# Fitting a minibinder to a bacterial DUF4440 protein

The surface this minibinder covers on its target, a bacterial DUF4440 domain-containing protein, consists of a helix with many small side chains, flanked by strands and loops that carry both nonpolar and charged residues.

Target sequence: MLSSGSMEDRLLIRELVDSYNDAVMRFDGDAWSSNWAEDAVWNLPGAGEIAGREAILTVWQGAMSAFSFVGFFASAGPIVVNGESATGTWYQQEFLHGKDGGKRAVTGRYQDAYTKTDGRWYFQRRDYEVLHAEVTEPA

Starting binder sequence: MSYKEEVKELLKEGKKLVDNTDFPKGTGEENKKMIMGIVFAKFKKILKKASKEGDEEEEEELRELFEEIMEDVIEKIEKKMK

Predicted complex (target, then binder):
Amino acid sequence: MLSSGSMEDRLLIRELVDSYNDAVMRFDGDAWSSNWAEDAVWNLPGAGEIAGREAILTVWQGAMSAFSFVGFFASAGPIVVNGESATGTWYQQEFLHGKDGGKRAVTGRYQDAYTKTDGRWYFQRRDYEVLHAEVTEPA
Amino acid sequence: MSYKEEVKELLKEGKKLVDNTDFPKGTGEENKKMIMGIVFAKFKKILKKASKEGDEEEEEELRELFEEIMEDVIEKIEKKMK
Repeated sequence: MLSSGSMEDRLLIRELVDSYNDAVMRFDGDAWSSNWAEDAVWNLPGAGEIAGREAILTVWQGAMSAFSFVGFFASAGPIVVNGESATGTWYQQEFLHGKDGGKRAVTGRYQDAYTKTDGRWYFQRRDYEVLHAEVTEPA
Repeated sequence: MSYKEEVKELLKEGKKLVDNTDFPKGTGEENKKMIMGIVFAKFKKILKKASKEGDEEEEEELRELFEEIMEDVIEKIEKKMK
């Protein structure tokens, strides 16, 4: 499937995902959470659905507290815009260094829904799937 | 159900999450912190509801109860990690 809809909206959605990933790499919870709609849903393997921006940030802060370094990159699949709603697919490459010395490289996939409010796009929903992981245990 | 009873139910929910979660080397600490975050996020929702009713003494009691519950959840996680 090819991307479709307004080129401006597709660019803004790419910038939303870039902002999200940049905030992860800076451990910046306020910036990271501002990318989510107030009533958003984050669906993670194992953890299930986490509903609401405040809860999403709380869970994210917990998870991030385990790491000393995070490399967090994404490549877009199709982005489809339909007025003030959109969907997108993103492939994540993650490099995670635990404070315990463990390391993990993950290839994942997000299936996203976005909503536009007052000219700005937000994550309405992100569903994550791990496609592959390589784990190095602490020494 | 009272707010205290809602907070007490978080212990059961937290233990269920722990039972359904693996903690292998390399990912165990992240999973531990994530469960703690989920249980804490649920507590914050309860506290927000209680705070709208304006009783600061009840809010403090709920926080104290939650600290005990989180300690129990963490203890269960750490036993499973060993």

The binder's second helix lies along the target helix, with I38 against target A47 and V59, and F40, A41 and K44 around target T58. In the preceding binder loop, K25 and T27 reach target E137 and R104, respectively.

All structures and binding effects here are computed predictions, not experimental measurements. Each step changes the working design, the best binder so far, and is judged against it. Residues belong to the binder unless marked as the target's.

## The second helix and its neighbouring loop

Step 1. True or false: the E30Y variant would outperform the starting design in binding the target.

Prediction: True, it would outperform it. E30 rests on target F67 and forms a salt bridge with target R104. Tyrosine gives up the bridge but covers target A63 as well as F67, while M34 gains contact with target V59 and A63. An aromatic ring on this nonpolar patch seems worth more than the charge pair. E30Y enters the working design.

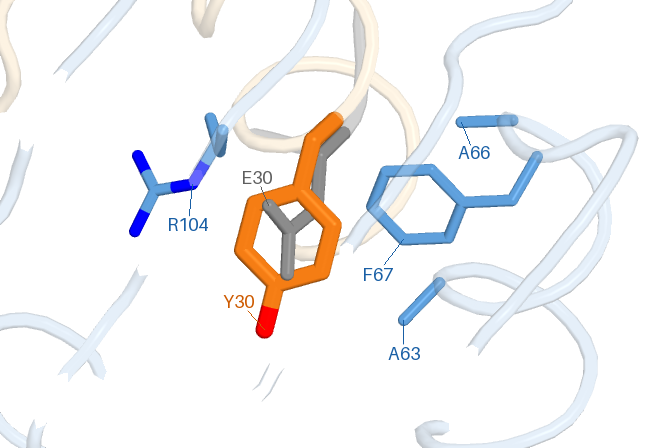
E30Y near target A63, A66, F67 and R104, with the old side chain gray, the new one orange and target residues blue. Each close-up shows one of several predicted models, with close polar atoms joined by dashes; the discussion ignores those that don't recur across predictions.

Step 2. Is M34Q/I38T/K44E likely to strengthen binding?

Prediction: No, it probably weakens it greatly. M34 and I38 cover target A47, V59 and A63, and K44 hydrogen-bonds to target T58. The variant cannot be placed reliably, so its contacts are unknown, but polar groups may suit that greasy surface poorly.

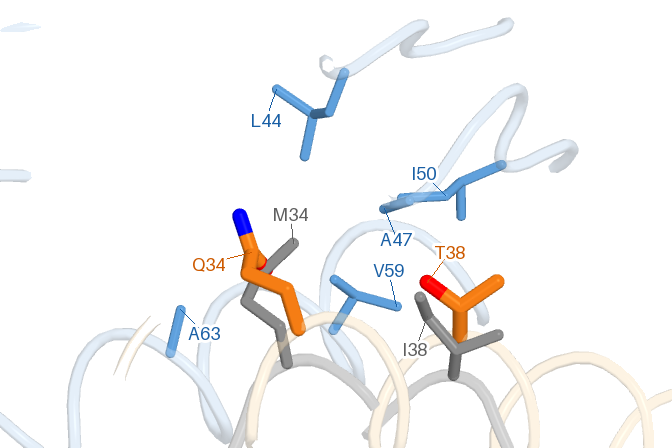
M34Q/I38T near target A47, V59 and A63.

Step 3. What's the verdict on M34L/G37A?

Prediction: Favourable, as binding improves. Leucine only grazes target V59 and A63, where methionine packed, but alanine rests on target V59, which glycine hardly reached. Its methyl group may fill a gap and steady the helix, though neither change is tested alone. Both are kept.

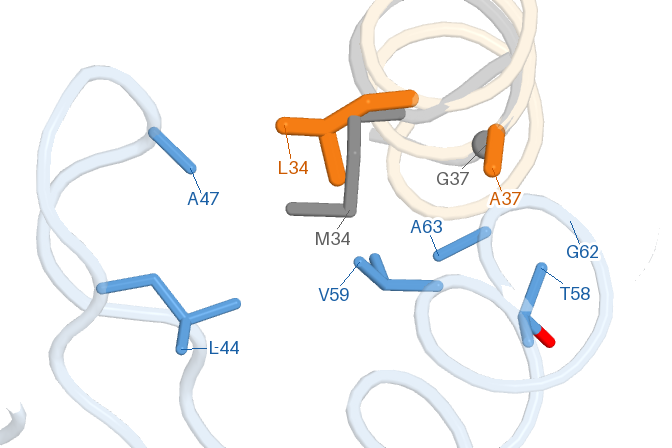
M34L/G37A beside target A47, T58, V59 and A63.

Step 4. Could you check whether G26N/Y30F gives the target a stronger partner than the working design?

Prediction: No, a much weaker one. N26 presses on target V135, which glycine only skimmed, while K25 loses target E137 and T27 loses target V135. F30 keeps target A63 and F67 but not A66. A disturbed loop is one plausible cause; the missing tyrosine hydroxyl may also matter.

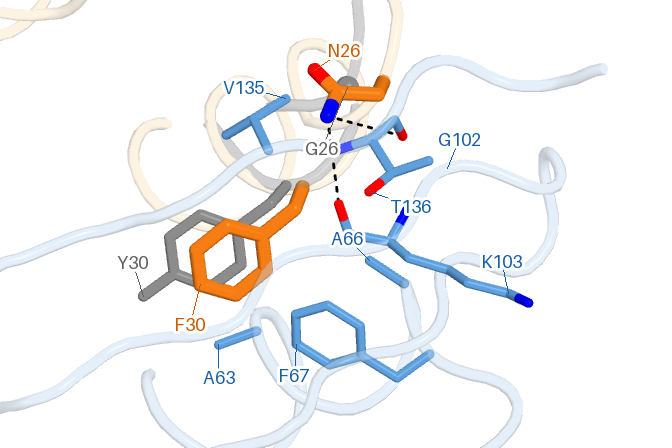
G26N/Y30F with target A63, A66, F67 and V135.

Step 5. Is the interaction likely to be reinforced by E29I/K33S/A41M?

Prediction: No, it is likely to be badly undermined. I29 makes fuller contact with target A66 and D100 than glutamate did, but the short S33 largely lets go of target A66. M41 adds target V59 to alanine's contacts with target A55 and T58. These gains do not explain the decline, though methionine may be too bulky here.

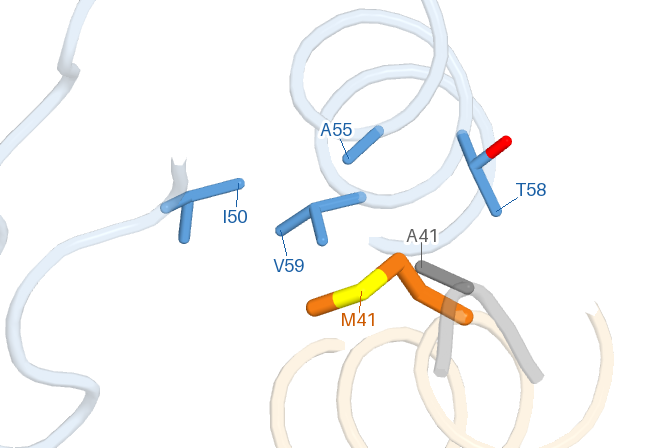
A41M beside target I50, A55, T58 and V59.

Step 6. How does Y30H/L34I/I38E look for binding?

Prediction: Poor; binding deteriorates sharply. In the working design, Y30 covers target A63, A66 and F67, L34 makes glancing contacts, and I38 sits on target A47 and V59. No dependable arrangement emerges for the variant. Burying a glutamate charge against nonpolar residues is a possible cost.

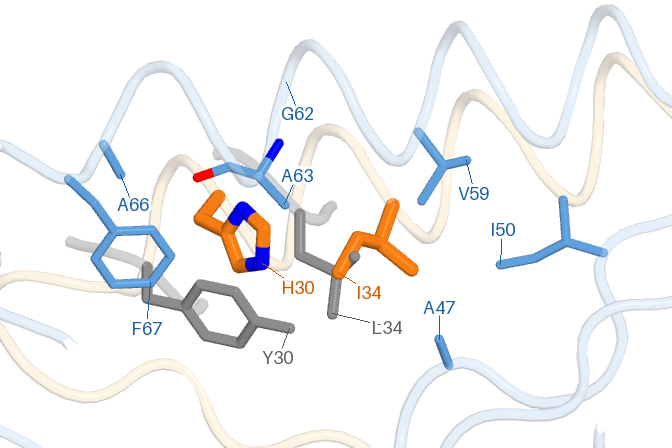
Y30H/L34I near target A47, V59, A63 and F67.

## The loop and the first helix

Step 7. True or false: D22E/T27S would bind the target better than the working design.

Prediction: False, the two would roughly tie. Position 22 has no lasting contact with either side chain. S27 retains target R104 but loses target V135, while A37 gains target G62. Threonine's methyl group appears dispensable here, but the working design stays as it is.

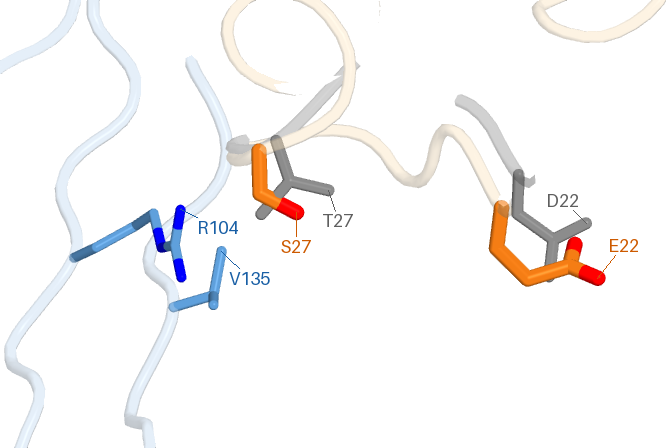
D22E/T27S with target R104 and V135.

Step 8. Is L17Y/G26L likely to strengthen binding?

Prediction: No, it probably makes it far weaker. Position 17, in the first helix, only brushes the target near G46 before and after. Unlike glycine, L26 lies firmly along target V135 to P138, yet K25 again loses target E137. The loop may need a backbone shape that glycine adopts most easily.

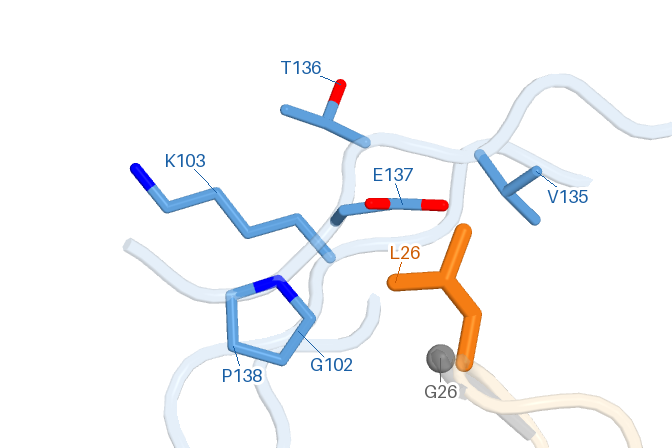
G26L beside target V135, T136, E137 and P138.

## The target helix and its flanking strands

Step 9. What's the verdict on F40A/K44V?

Prediction: Unfavourable, with much weaker binding. F40 and K44 both lean on target T58, and the lysine also hydrogen-bonds to it. The variant has no trustworthy bound model, but alanine lacks the ring's reach and valine's side chain cannot hydrogen-bond, so this grip is plausibly lost.

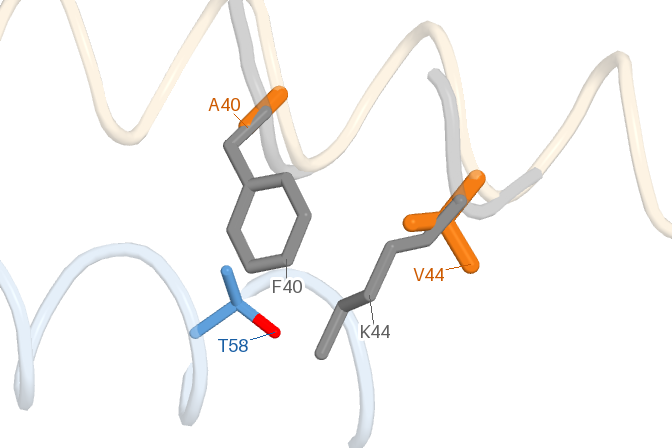
F40A/K44V around target T58.

Step 10. Can you tell whether T27Q/I38F gives the target a stronger partner?

Prediction: No, a far weaker one. Q27 gains a hydrogen bond to target R104 but loses target V135. F38 keeps target A47 and trades target V59 for I50. The ring may be too large for isoleucine's niche, although the two effects cannot be separated.

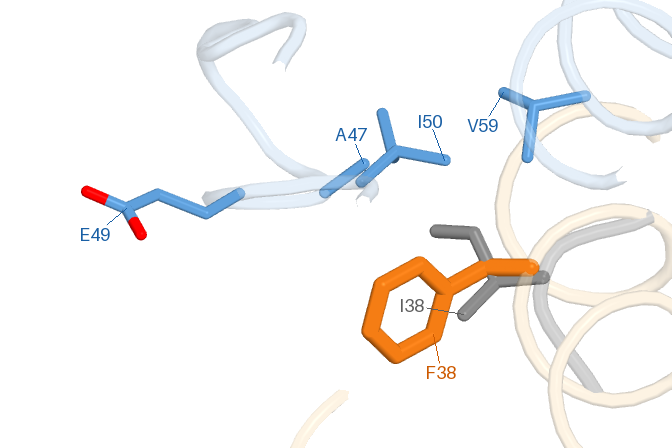
I38F among target A47, E49, I50 and V59.

Step 11. Is T27Y/Y30S likely to reinforce the interaction?

Prediction: No, it likely undermines it. Y27 keeps target R104 and reaches target F67 and L96 in place of V135. S30 retains only target F67, and K44 no longer packs against target T58. A ring at 27 apparently does not make up for removing the one at 30.

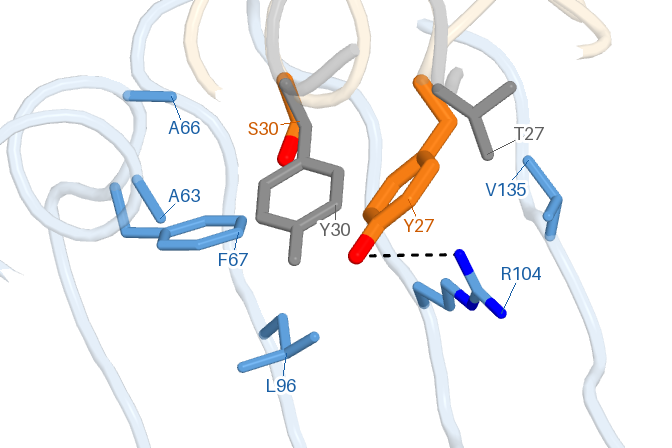
T27Y/Y30S near target A63, F67, L96 and R104.

Step 12. How does G26D/A37S/A41S look for binding?

Prediction: Poor, with a large decline. D26 forms a new salt bridge with target R104. Both serines keep the alanines' contacts, and S37 adds a hydrogen bond to the backbone of target V59. However, K25, T27 and K33 lose target E137, V135 and A66, respectively. The new polar bonds may not repay those losses and the cost of shedding water.

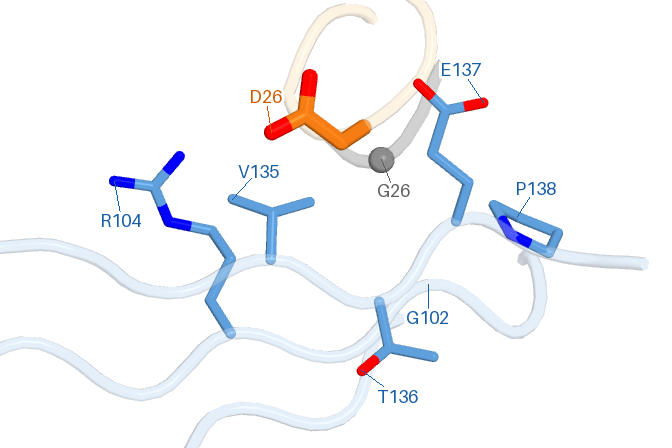
G26D near target R104, V135 and E137.

Step 13. True or false: I38V/F40L would outperform the working design in binding.

Prediction: True, it would bind better. V38 keeps target A47 and V59, L40 keeps target T58, and L34 gains target G46. Smaller side chains that remain hydrophobic may let the helix settle more comfortably. Both changes join the working design.

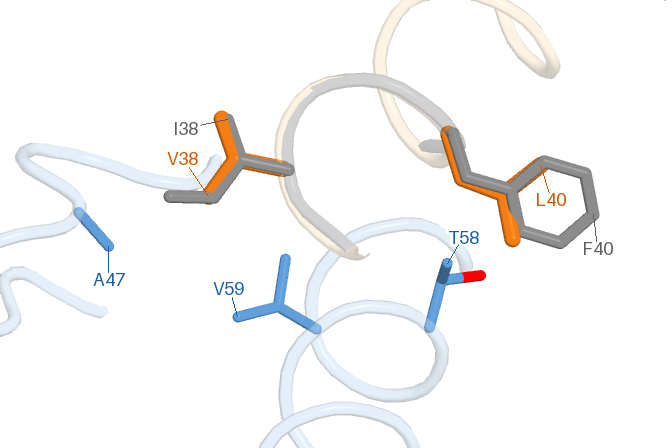
I38V/F40L against target A47, T58 and V59.

Step 14. Is K33R/A37E likely to strengthen binding?

Prediction: No, it probably weakens it severely. K33 lies on target A66, and A37 fits against target V59 and G62. The variant's placement is too uncertain to read, but a long, charged glutamate seems ill suited to a space occupied by a methyl group.

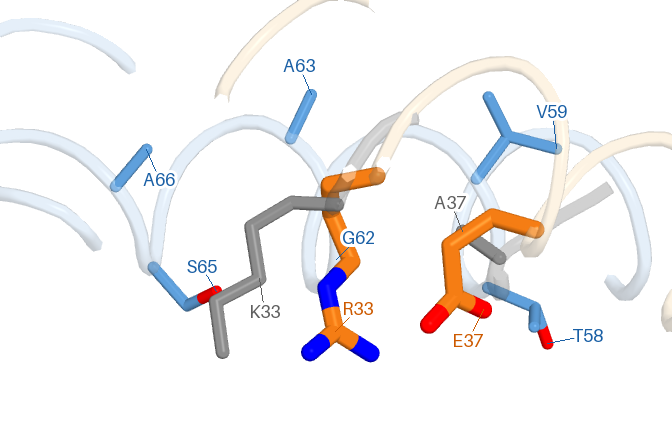
K33R/A37E along target V59, G62 and A66.

## Where the loop meets the second helix

Step 15. What's the verdict on T27D/Y30M?

Prediction: Unfavourable, with weaker binding. D27 keeps threonine's contacts and adds a salt bridge to target R104. M30 holds target F67 but shifts from target A63 to R104, and L34 loses target G46. Losing the aromatic ring may outweigh the new charge pair.

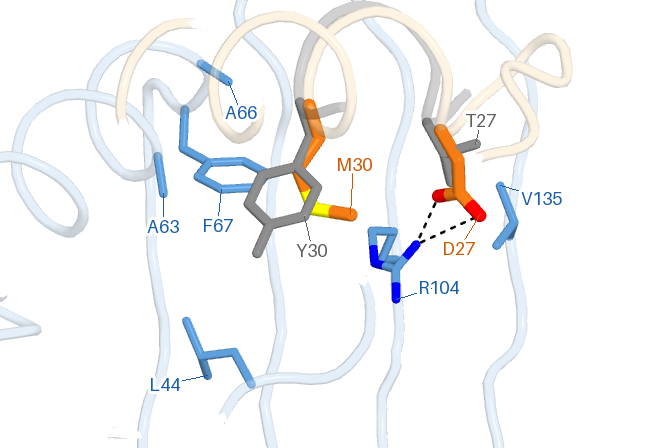
T27D/Y30M near target A63, F67, R104 and V135.

Step 16. Could you check whether K15Y/T27E/E29L gives the target a stronger partner?

Prediction: Yes, a stronger partner. E27 keeps target R104 and V135 and forms a salt bridge with the arginine, this time with Y30 in place. L29 rests on target A66, K99 and D100, whereas glutamate made little contact and may have been repelled by target D100. Position 15 has no steady contact either way. No single change can be credited, and all three are kept.

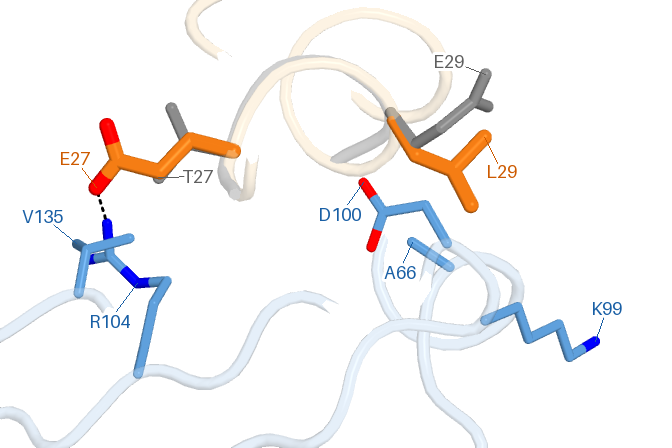
T27E/E29L with target A66, K99, D100, R104 and V135.

## The whole interface

The best design comes from step 16. It carries K15Y/T27E/E29L/E30Y/M34L/G37A/I38V/F40L and is predicted to bind far better than the start, with a confidently modelled interface.

Final binder sequence: MSYKEEVKELLKEGYKLVDNTDFPKGEGLYNKKLIMAVVLAKFKKILKKASKEGDEEEEEELRELFEEIMEDVIEKIEKKMK

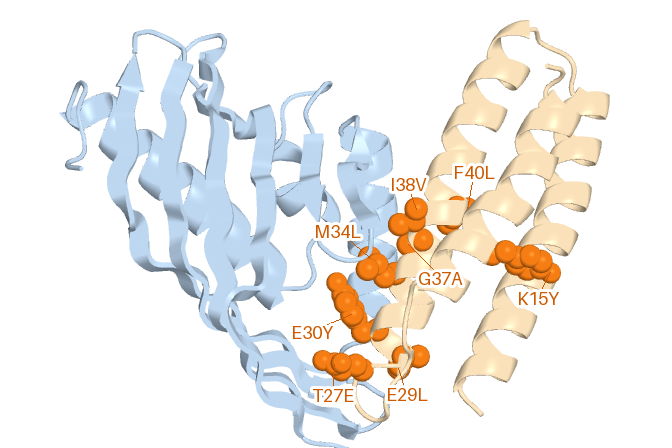
The final complex, with the target pale blue, the binder pale orange and side chains that differ from the start as orange spheres.

The predictions favour tyrosine at 30, over target A63, A66 and F67; this is the only gain traced to a single change. Along the rest of the helix they favour compact nonpolar side chains: L34, A37 and V38 across target G46, A47 and V59, and L40 and A41 by target T58.

At one end, the favoured design pairs E27 with target R104, sets L29 and K33 on target A66, and keeps glycine at 26. At the other, K44 hydrogen-bonds to target T58 and K45 to the backbone of target A51, while K48 forms a salt bridge with target E54.

The warnings come from combined changes, so each is tentative. The predictions disfavour replacing G26 or Y30, putting polar groups at 37 or 38, adding bulk at 38 or 41, and cutting back 40 and 44 together. An added hydrogen bond or salt bridge is not expected to be enough when the surrounding packing suffers.